The starting design is a 94-residue helical minibinder against TATA-box-binding protein, which recognizes the TATA element of promoters.

Target sequence: MSDEDRLVVVNVVASTRVAEELDLPEIAIELNCEYEPEQFPGVVYRVTDPRLAILMFRSGRAVCTGGKNEQNIHTGIERMIADLRAADIETWDLKDVKIEVQNMVATYALHYPEDYDGISKDVDQRMKIVKDPGHKDSNSGGWRAPTEEEVAMPEDTSPLTTLPVGEPLAGLPRHLNLNHLTFHLPFDKVEYEPEQFPGLIYRIDYPKVVCLIFGSGKMVITGARHKDEILEAIEFIKDELADLLYE

Starting design: MSFEDLKKFLEELGVDDEELLEDFREDIIEAETEEEAKEAINKFYERAMRKIAEKNKEDYKLIAKYISALSAYLTIILVLWEEFKEKLKKEKEQ

In silico complex, binder last:
């Protein structure tokens, strides 16, 4: 199992506004898009690379879903605007278009595959990311806020599944004792009711995300609005687990 | 988009909780601003996410997929919240 299998971004959902108003019947004809207003009030614009759906509404607002990173969202929206303009449909200038990531959902595995004591050959790459925790202003958009560093990275906007997330916890049990973790974690941030749900629900305040943690060491991370928030949440959970696992 | 459409969507995700749905309906009808609508949506999201997790047990990949679908649907509702609110009020009056 490679590092790509450890972190998987399931989806990135964003919203934006590209015009004061949009003539949806015109767009459907000119761009040959799905439009069934009796069933759904938006036009469906599909992108194949990256694979996305962008839903346009009469108000000029749009919802973009299916992305695996923030760059997918930006690329898709810019392509949509270019197609609209090529069809002589008025949009705002790109400098006036604001894209807001509404949610990112990911899965993560705390365990490396069968080699608990080994560090993958990609550890150096993961160490760079983890050891440079980025800026605490996760609302500013962009990893570490400095765009210069993003441009210097070969695949800064690459899928999160290719970025390592630090070292595995040494000696991590194959099955986590969630009841033990719950007992020693802040009661106002943790929910564990195994008769209803076998995982631990952990609410992190900074970054503001929710983590579902299973006894298998698998996690679901949701509520993030930026890729570094996912990585920070993972590091936070690893730190909490290390403190408790070695008591 | 109607309330019934939302209910059917949630049923596909394994969420069948009438109290949750009615609380959301009331919160959206009472919303006066987009920020209030977003707050209602966030509250609903957290509660629906918990139901999805409870229904699907240890299938974390399916839970993540369903939470993603929920998030996308609720983002559409946020963008259309005024039209959604007006539909909810009309349906309640009938």

All structures and binding changes described here are computational predictions, unconfirmed by measurement.

The binder lays its third and fourth helices across the target's β-sheet. On the third, Glu34, Lys38, Glu46 and Arg50 form salt bridges with target Arg61, Glu100, Arg203 and Glu191, respectively, and Tyr45 hydrogen-bonds to target Asn103 and Thr222. The fourth supplies mostly nonpolar contacts, from Tyr60 against target Phe214 to Ile76, Val79 and Leu80 around target Phe57. This design is the initial parent sequence, the best so far, against which a candidate is compared.

## Candidate 1

Changing glutamate 46 to leucine, methionine 49 to arginine, lysine 65 to methionine and valine 79 to leucine is predicted to be strongly deleterious. The binder cannot be placed reliably, so explanations rest on its old contacts. Leu46 cannot keep the salt bridge to target Arg203, Arg49 puts charge where methionine met target Val210, and Leu79 may crowd target Phe57 and Val63. Any of these could contribute.

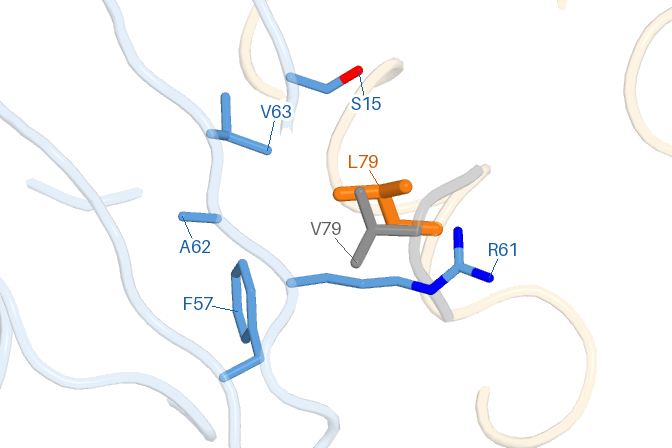
Valine 79 to leucine near target Phe57, Arg61 and Val63, with the old side chain gray, the new one orange and target residues blue. Only one of the repeated predictions is pictured each time, with dashes for its possible hydrogen bonds; the text goes by what most predictions agree on, which may be fewer bonds.

## Candidate 2

Glutamate 34 to glutamine, glutamate 58 to serine, serine 71 to aspartate and leucine 80 to glutamine are together expected to hurt binding. Uncharged Gln34 loses the salt bridge to target Arg61, and Ser58 only grazes target Pro198. Asp71 keeps the hydrogen bond to target Asn103 but brings a charge against nonpolar target Val13, which may be costly. Gln80 still touches target Phe57.

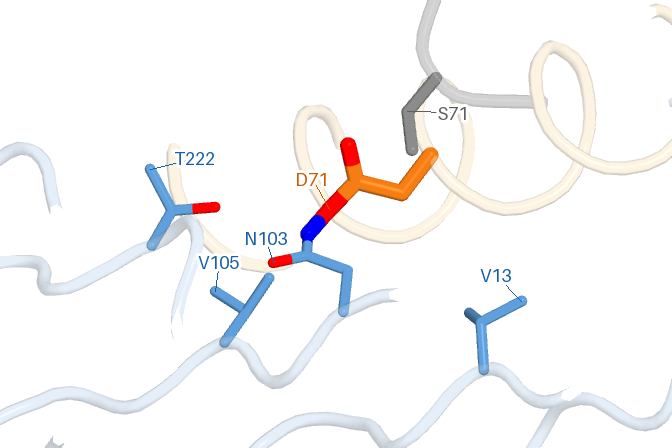
Serine 71 to aspartate, with target Val13, Asn103, Val105 and Thr222.

## Candidate 3

With tyrosine 60 to glutamine and serine 68 to histidine, the binder is predicted to bind more weakly. Its position becomes uncertain. The Tyr60 ring lay against target Thr107, Phe214 and Lys218, a surface that glutamine probably covers less well. Histidine may also be too bulky where serine met target Asn11.

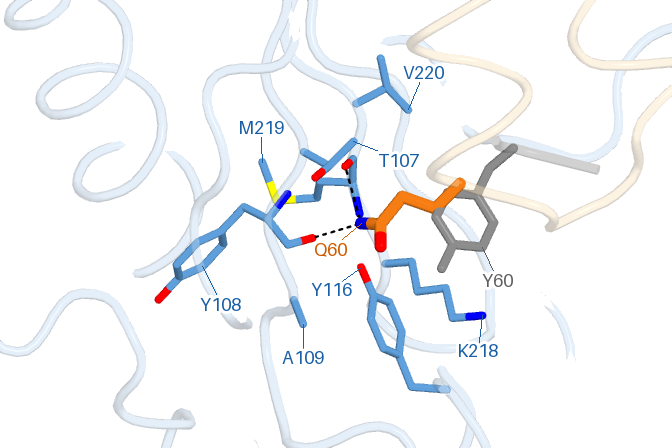
Tyrosine 60 to glutamine, with target Thr107, Lys218 and Val220.

## Candidate 4

The pairing of isoleucine 67 to tryptophan and serine 68 to valine is predicted to be neutral. Trp67 retains target Val105 and Thr222 and reaches Leu212 and Val220, while Val68 adds target Val10 and Val105. However, binder Ala64 loses target Val220, and binder Glu54 loses target Gln196. The larger side chains seem to redistribute the packing without improving it, and the parent sequence stays.

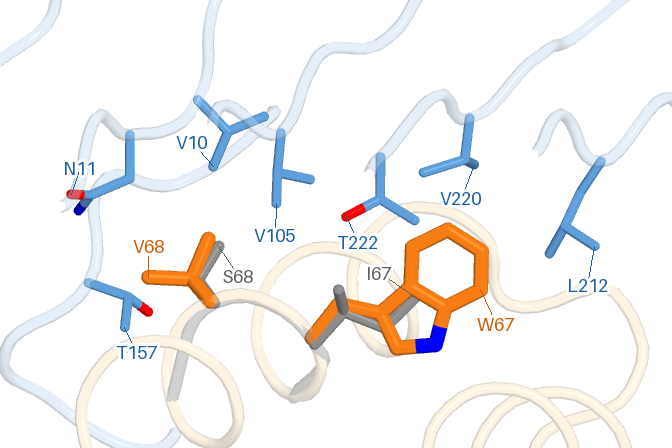
Isoleucine 67 to tryptophan and serine 68 to valine near target Asn11, Val105 and Leu212, with the old binder laid onto the new pose.

## Candidate 5

Lysine 57 to proline with serine 68 to glycine is predicted to diminish binding. Pro57 still meets target Pro198, though binder Glu58 no longer does, and Gly68 makes a backbone hydrogen bond to target Asn11. These contacts do not clearly explain the decline. Proline may constrain the loop, or glycine may destabilize the fourth helix.

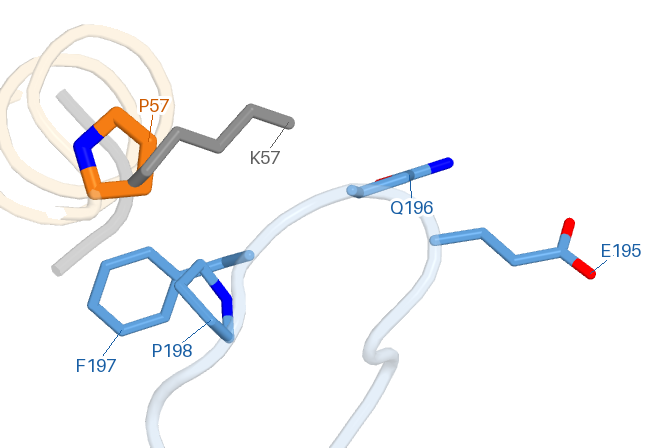
Lysine 57 to proline, with target Gln196, Phe197 and Pro198.

## Candidate 6

After glutamate 34 to arginine and alanine 64 to methionine, the modelled interface deteriorates sharply. No dependable binding geometry emerges. Arg34 would face target Arg61, replacing attraction with repulsion, and methionine may not fit where the alanine methyl group rested on target Val220.

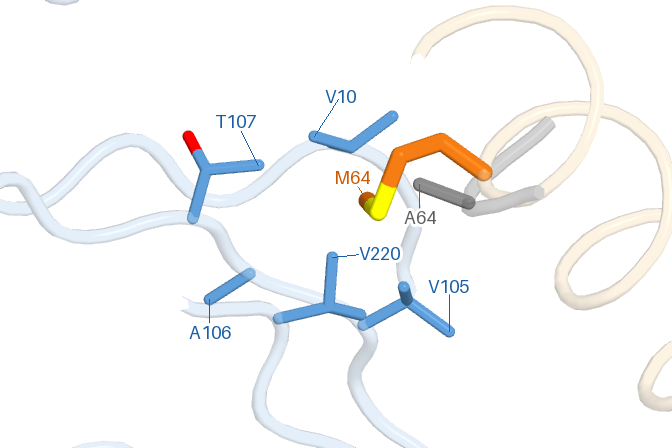
Alanine 64 to methionine, with target Val105, Thr107 and Val220.

## Candidate 7

The single edit glutamate 58 to valine is expected to make little difference. Val58 gives up the contact with target Pro198, while binder Ser68 gains one with target Val105. The glutamate's loop contact therefore appears dispensable here. The parent sequence is still the starting design.

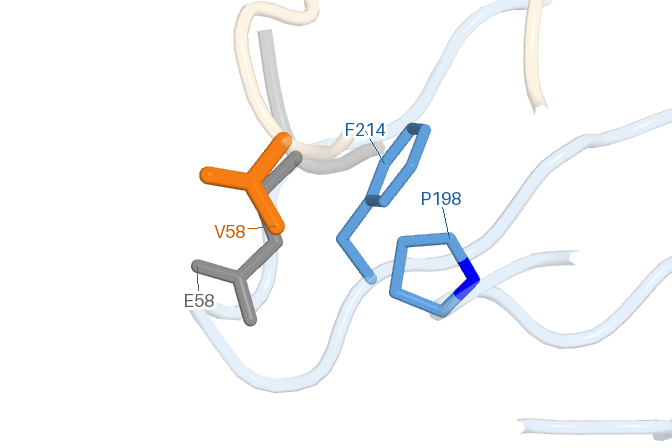
Glutamate 58 to valine, with target Pro198 and Phe214.

## Candidate 8

Glutamate 46 to proline, arginine 50 to glutamate, alanine 53 to tyrosine and glutamate 54 to aspartate are predicted to diminish binding severely. The binder finds no well-defined position. Glu50 would confront target Glu191, formerly its salt-bridge partner, and Tyr53 may collide with target Phe197. Pro46 removes the pairing with target Arg203 and could distort the third helix.

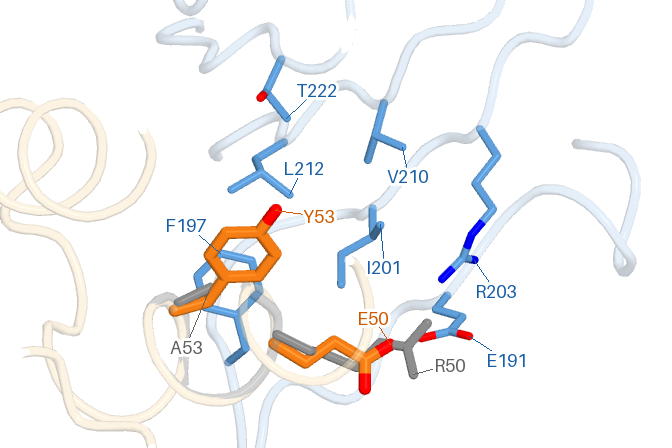
Alanine 53 to tyrosine and arginine 50 to glutamate near target Phe197 and Glu191, with the variant laid onto the earlier design's pose.

## Candidate 9

A binder carrying lysine 57 to tryptophan, tyrosine 60 to alanine, serine 71 to isoleucine and alanine 72 to leucine is predicted to bind far more weakly. Its placement is unreliable. Ala60 lacks the ring that covered target Phe214, and the Ile71 side chain cannot hydrogen-bond to target Asn103. Trp57 and Leu72 add bulk near target Pro198 and Val13, respectively. Lost contacts and crowding are both plausible causes.

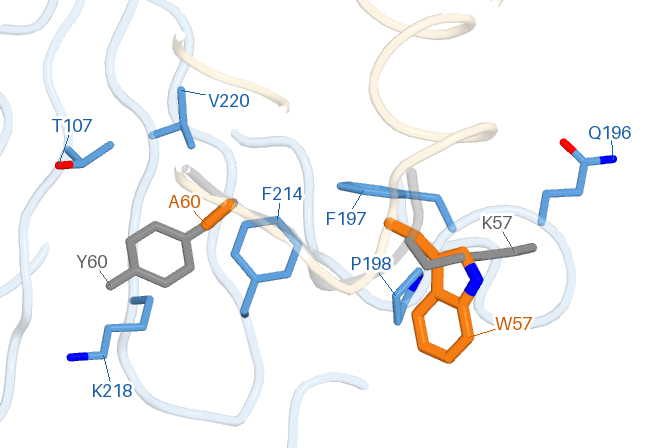
Tyrosine 60 to alanine and lysine 57 to tryptophan near target Pro198 and Phe214, with the variant laid onto the earlier design's pose.

## Candidate 10

Lysine 38 to glutamate and glutamate 83 to lysine are expected to hurt binding badly. The complex is too uncertain to read new contacts. Although Lys38 sat near the like charge of target Arg225, it also paired with target Glu100, which Glu38 would repel. Lys83 may add repulsion near target Arg58.

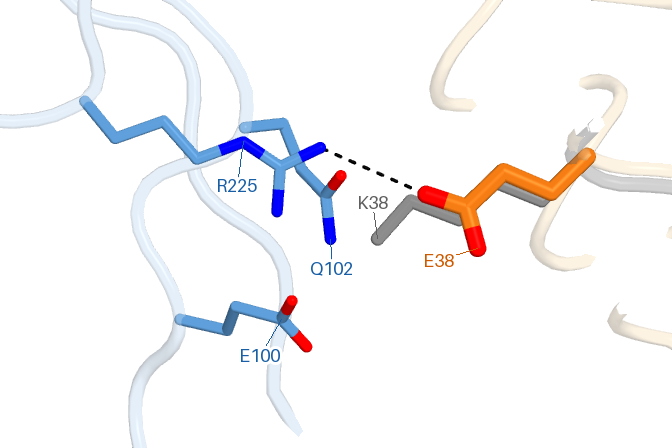
Lysine 38 to glutamate, with target Glu100, Gln102 and Arg225.

## Candidate 11

Asparagine 42 to glutamate with lysine 57 to glycine is predicted to be beneficial. Asn42 had no stable contact, whereas Glu42 forms a salt bridge with target Arg225, and binder Lys38 gains a hydrogen bond to target Gln102. Gly57 only skims target Pro198 and its neighbors. The new charge pair is an appealing explanation, but a more flexible loop could also contribute. Both edits enter the parent sequence.

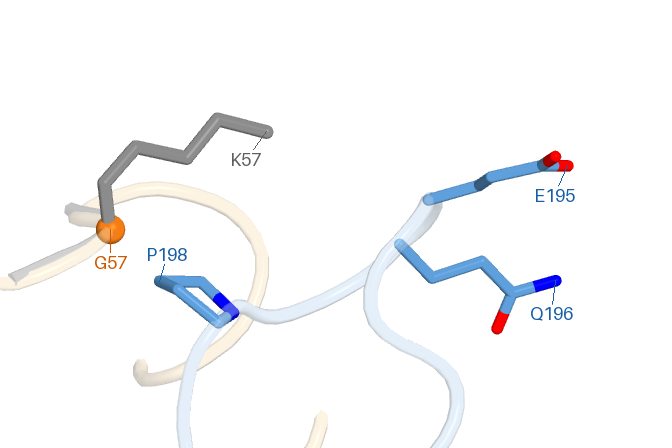
Lysine 57 to glycine, with target Glu195, Gln196 and Pro198.

## Candidate 12

Serine 71 to aspartate combined with alanine 72 to aspartate is predicted to be highly deleterious. Asp71 keeps the hydrogen bond to target Asn103, and Asp72 adds bonds to target Asn11 and Thr65. Yet binder Lys38, Arg50 and Ile67 lose target Gln102, Ile201 and Val105, respectively. Stripping water from adjacent carboxylates probably costs more than the new hydrogen bonds repay.

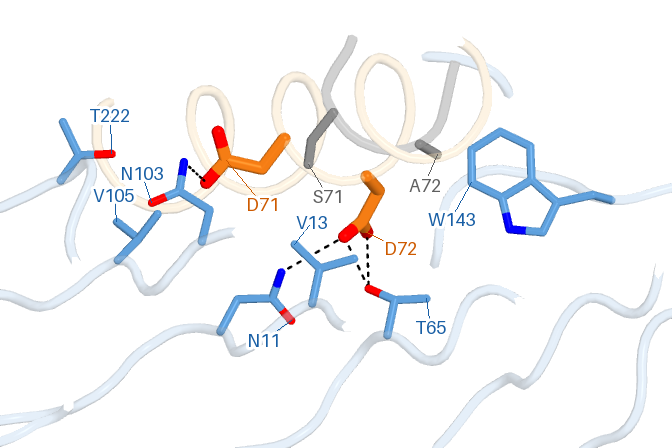
Serine 71 and alanine 72 each changed to aspartate, with target Asn11, Thr65 and Asn103.

## Candidate 13

With glutamate 46 to proline, glutamate 58 to aspartate, isoleucine 63 to serine and leucine 80 to glutamine, the modelled interface deteriorates greatly. The binder shifts, Ser63 loses the nonpolar contact with target Phe214, and Asp58 withdraws from target Pro198 and Phe214. Gln80 remains against target Phe57. Pro46 touches target Arg203 and Val210, but may again strain its helix.

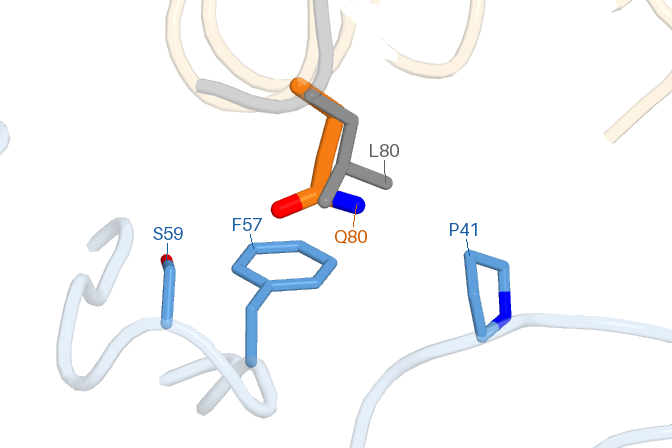
Leucine 80 to glutamine, with target Pro41, Phe57 and Ser59.

## Candidate 14

On its own, glutamate 46 to tyrosine is predicted to boost binding. In the current parent sequence, Glu46 hardly reaches target Arg203, so little is sacrificed. Tyr46 covers target Val210, taking over from binder Met49, and an aromatic ring plausibly suits this nonpolar spot. Binder Glu42 also gains a salt bridge to target Lys208, and binder Met1 meets target Pro41. The edit is carried forward.

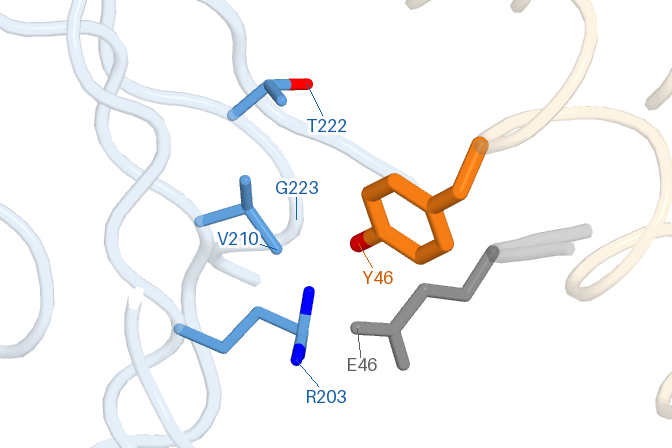
Glutamate 46 to tyrosine, with target Arg203, Val210 and Thr222.

## Candidate 15

Methionine 1 to phenylalanine, lysine 61 to leucine, lysine 65 to alanine and leucine 80 to asparagine are together expected to help binding. Phe1 contacts target Phe40 as well as Pro41, and Asn80 stays against target Phe57. The binder shifts and engages a target helix: Leu61 meets its Asp122, Leu62 and Ala65 its Arg126, and Leu13 its Val130. Removing the lysines may ease the approach to positively charged target Arg126, though no edit is tested alone. This candidate becomes the parent sequence.

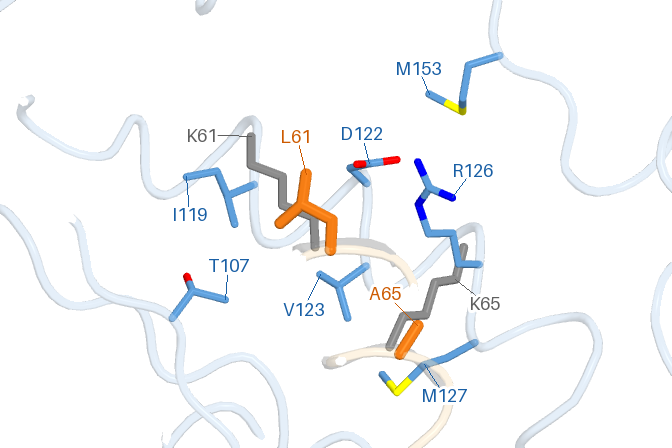
Lysine 61 to leucine and lysine 65 to alanine, with target Asp122, Arg126 and Met127.

## Candidate 16

Phenylalanine 9 to tyrosine, aspartate 59 to tyrosine, alanine 65 to arginine and asparagine 80 to methionine give a binder predicted to bind much more weakly. Tyr59 loses the salt bridge to target Arg126, and Arg65 leaves that residue for target Met153. As the binder shifts, its Leu13 and Ser68 lose target Val130 and Met127. Tyr9 makes no lasting contact, while Met80 adds target Pro41. Disengagement from the target helix probably outweighs that gain.

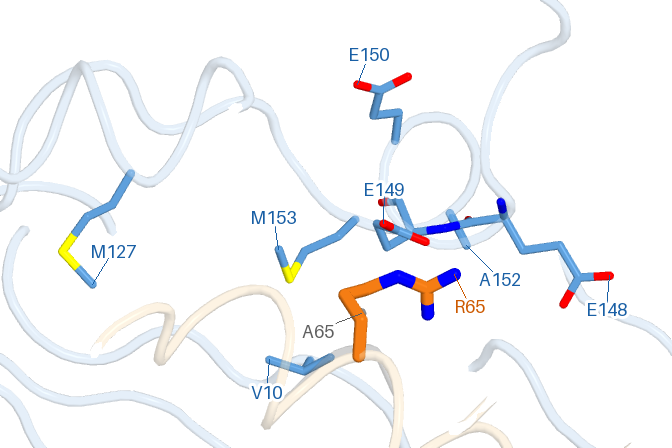
Alanine 65 to arginine, with target Met127 and Met153.

## What the predictions favor

Candidate 15 is the best design overall and is predicted to bind far more tightly than the start, with a confidently modelled interface. It carries Phe1, Glu42, Tyr46, Gly57, Leu61, Ala65 and Asn80.

Final design: FSFEDLKKFLEELGVDDEELLEDFREDIIEAETEEEAKEAIEKFYYRAMRKIAEKNGEDYLLIAAYISALSAYLTIILVNWEEFKEKLKKEKEQ

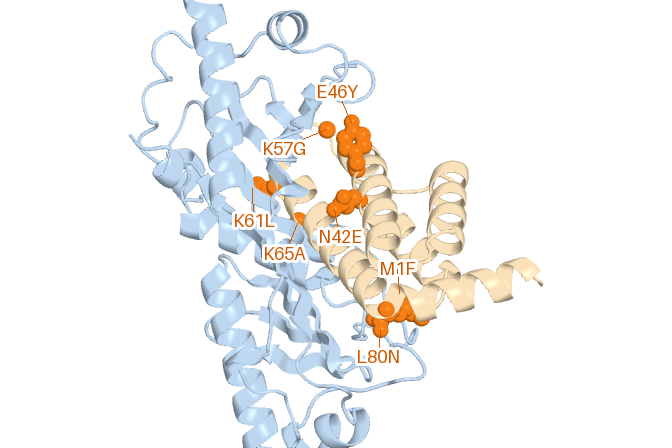
The final complex, with the target pale blue, the binder pale orange and side chains that differ from the start as orange spheres.

Across the target's sheet and adjoining loops, the predictions favor nonpolar cover: binder Tyr60 and Ile63 near target Phe214 and Phe197, Ile67 on target Val105, and Ile76 and Val79 around target Phe57. Tyrosine at binder position 46, against target Val210, is the only gain traced to a single edit. Binder Tyr45 and Ser71 supply uncharged hydrogen-bonding partners for target Asn103.

Around this core, the favored charges complement the target: acidic binder residues at 34, 42 and 59 facing target Arg61, Lys208 or Arg225, and Arg126, and basic ones at 38 and 50 facing target Glu100 and Glu191. Beside the target helix, leucine at binder 61 and alanine at 65 accompany the best prediction, while binder 58 tolerates valine and 80 can be polar.

Although mostly tested in combination, the edits to avoid appear to be reversed salt bridges, aspartate at binder 71 and 72, proline at 46, smaller side chains at 60 and 63, and added bulk at the alanines at 53, 64, 65 and 72.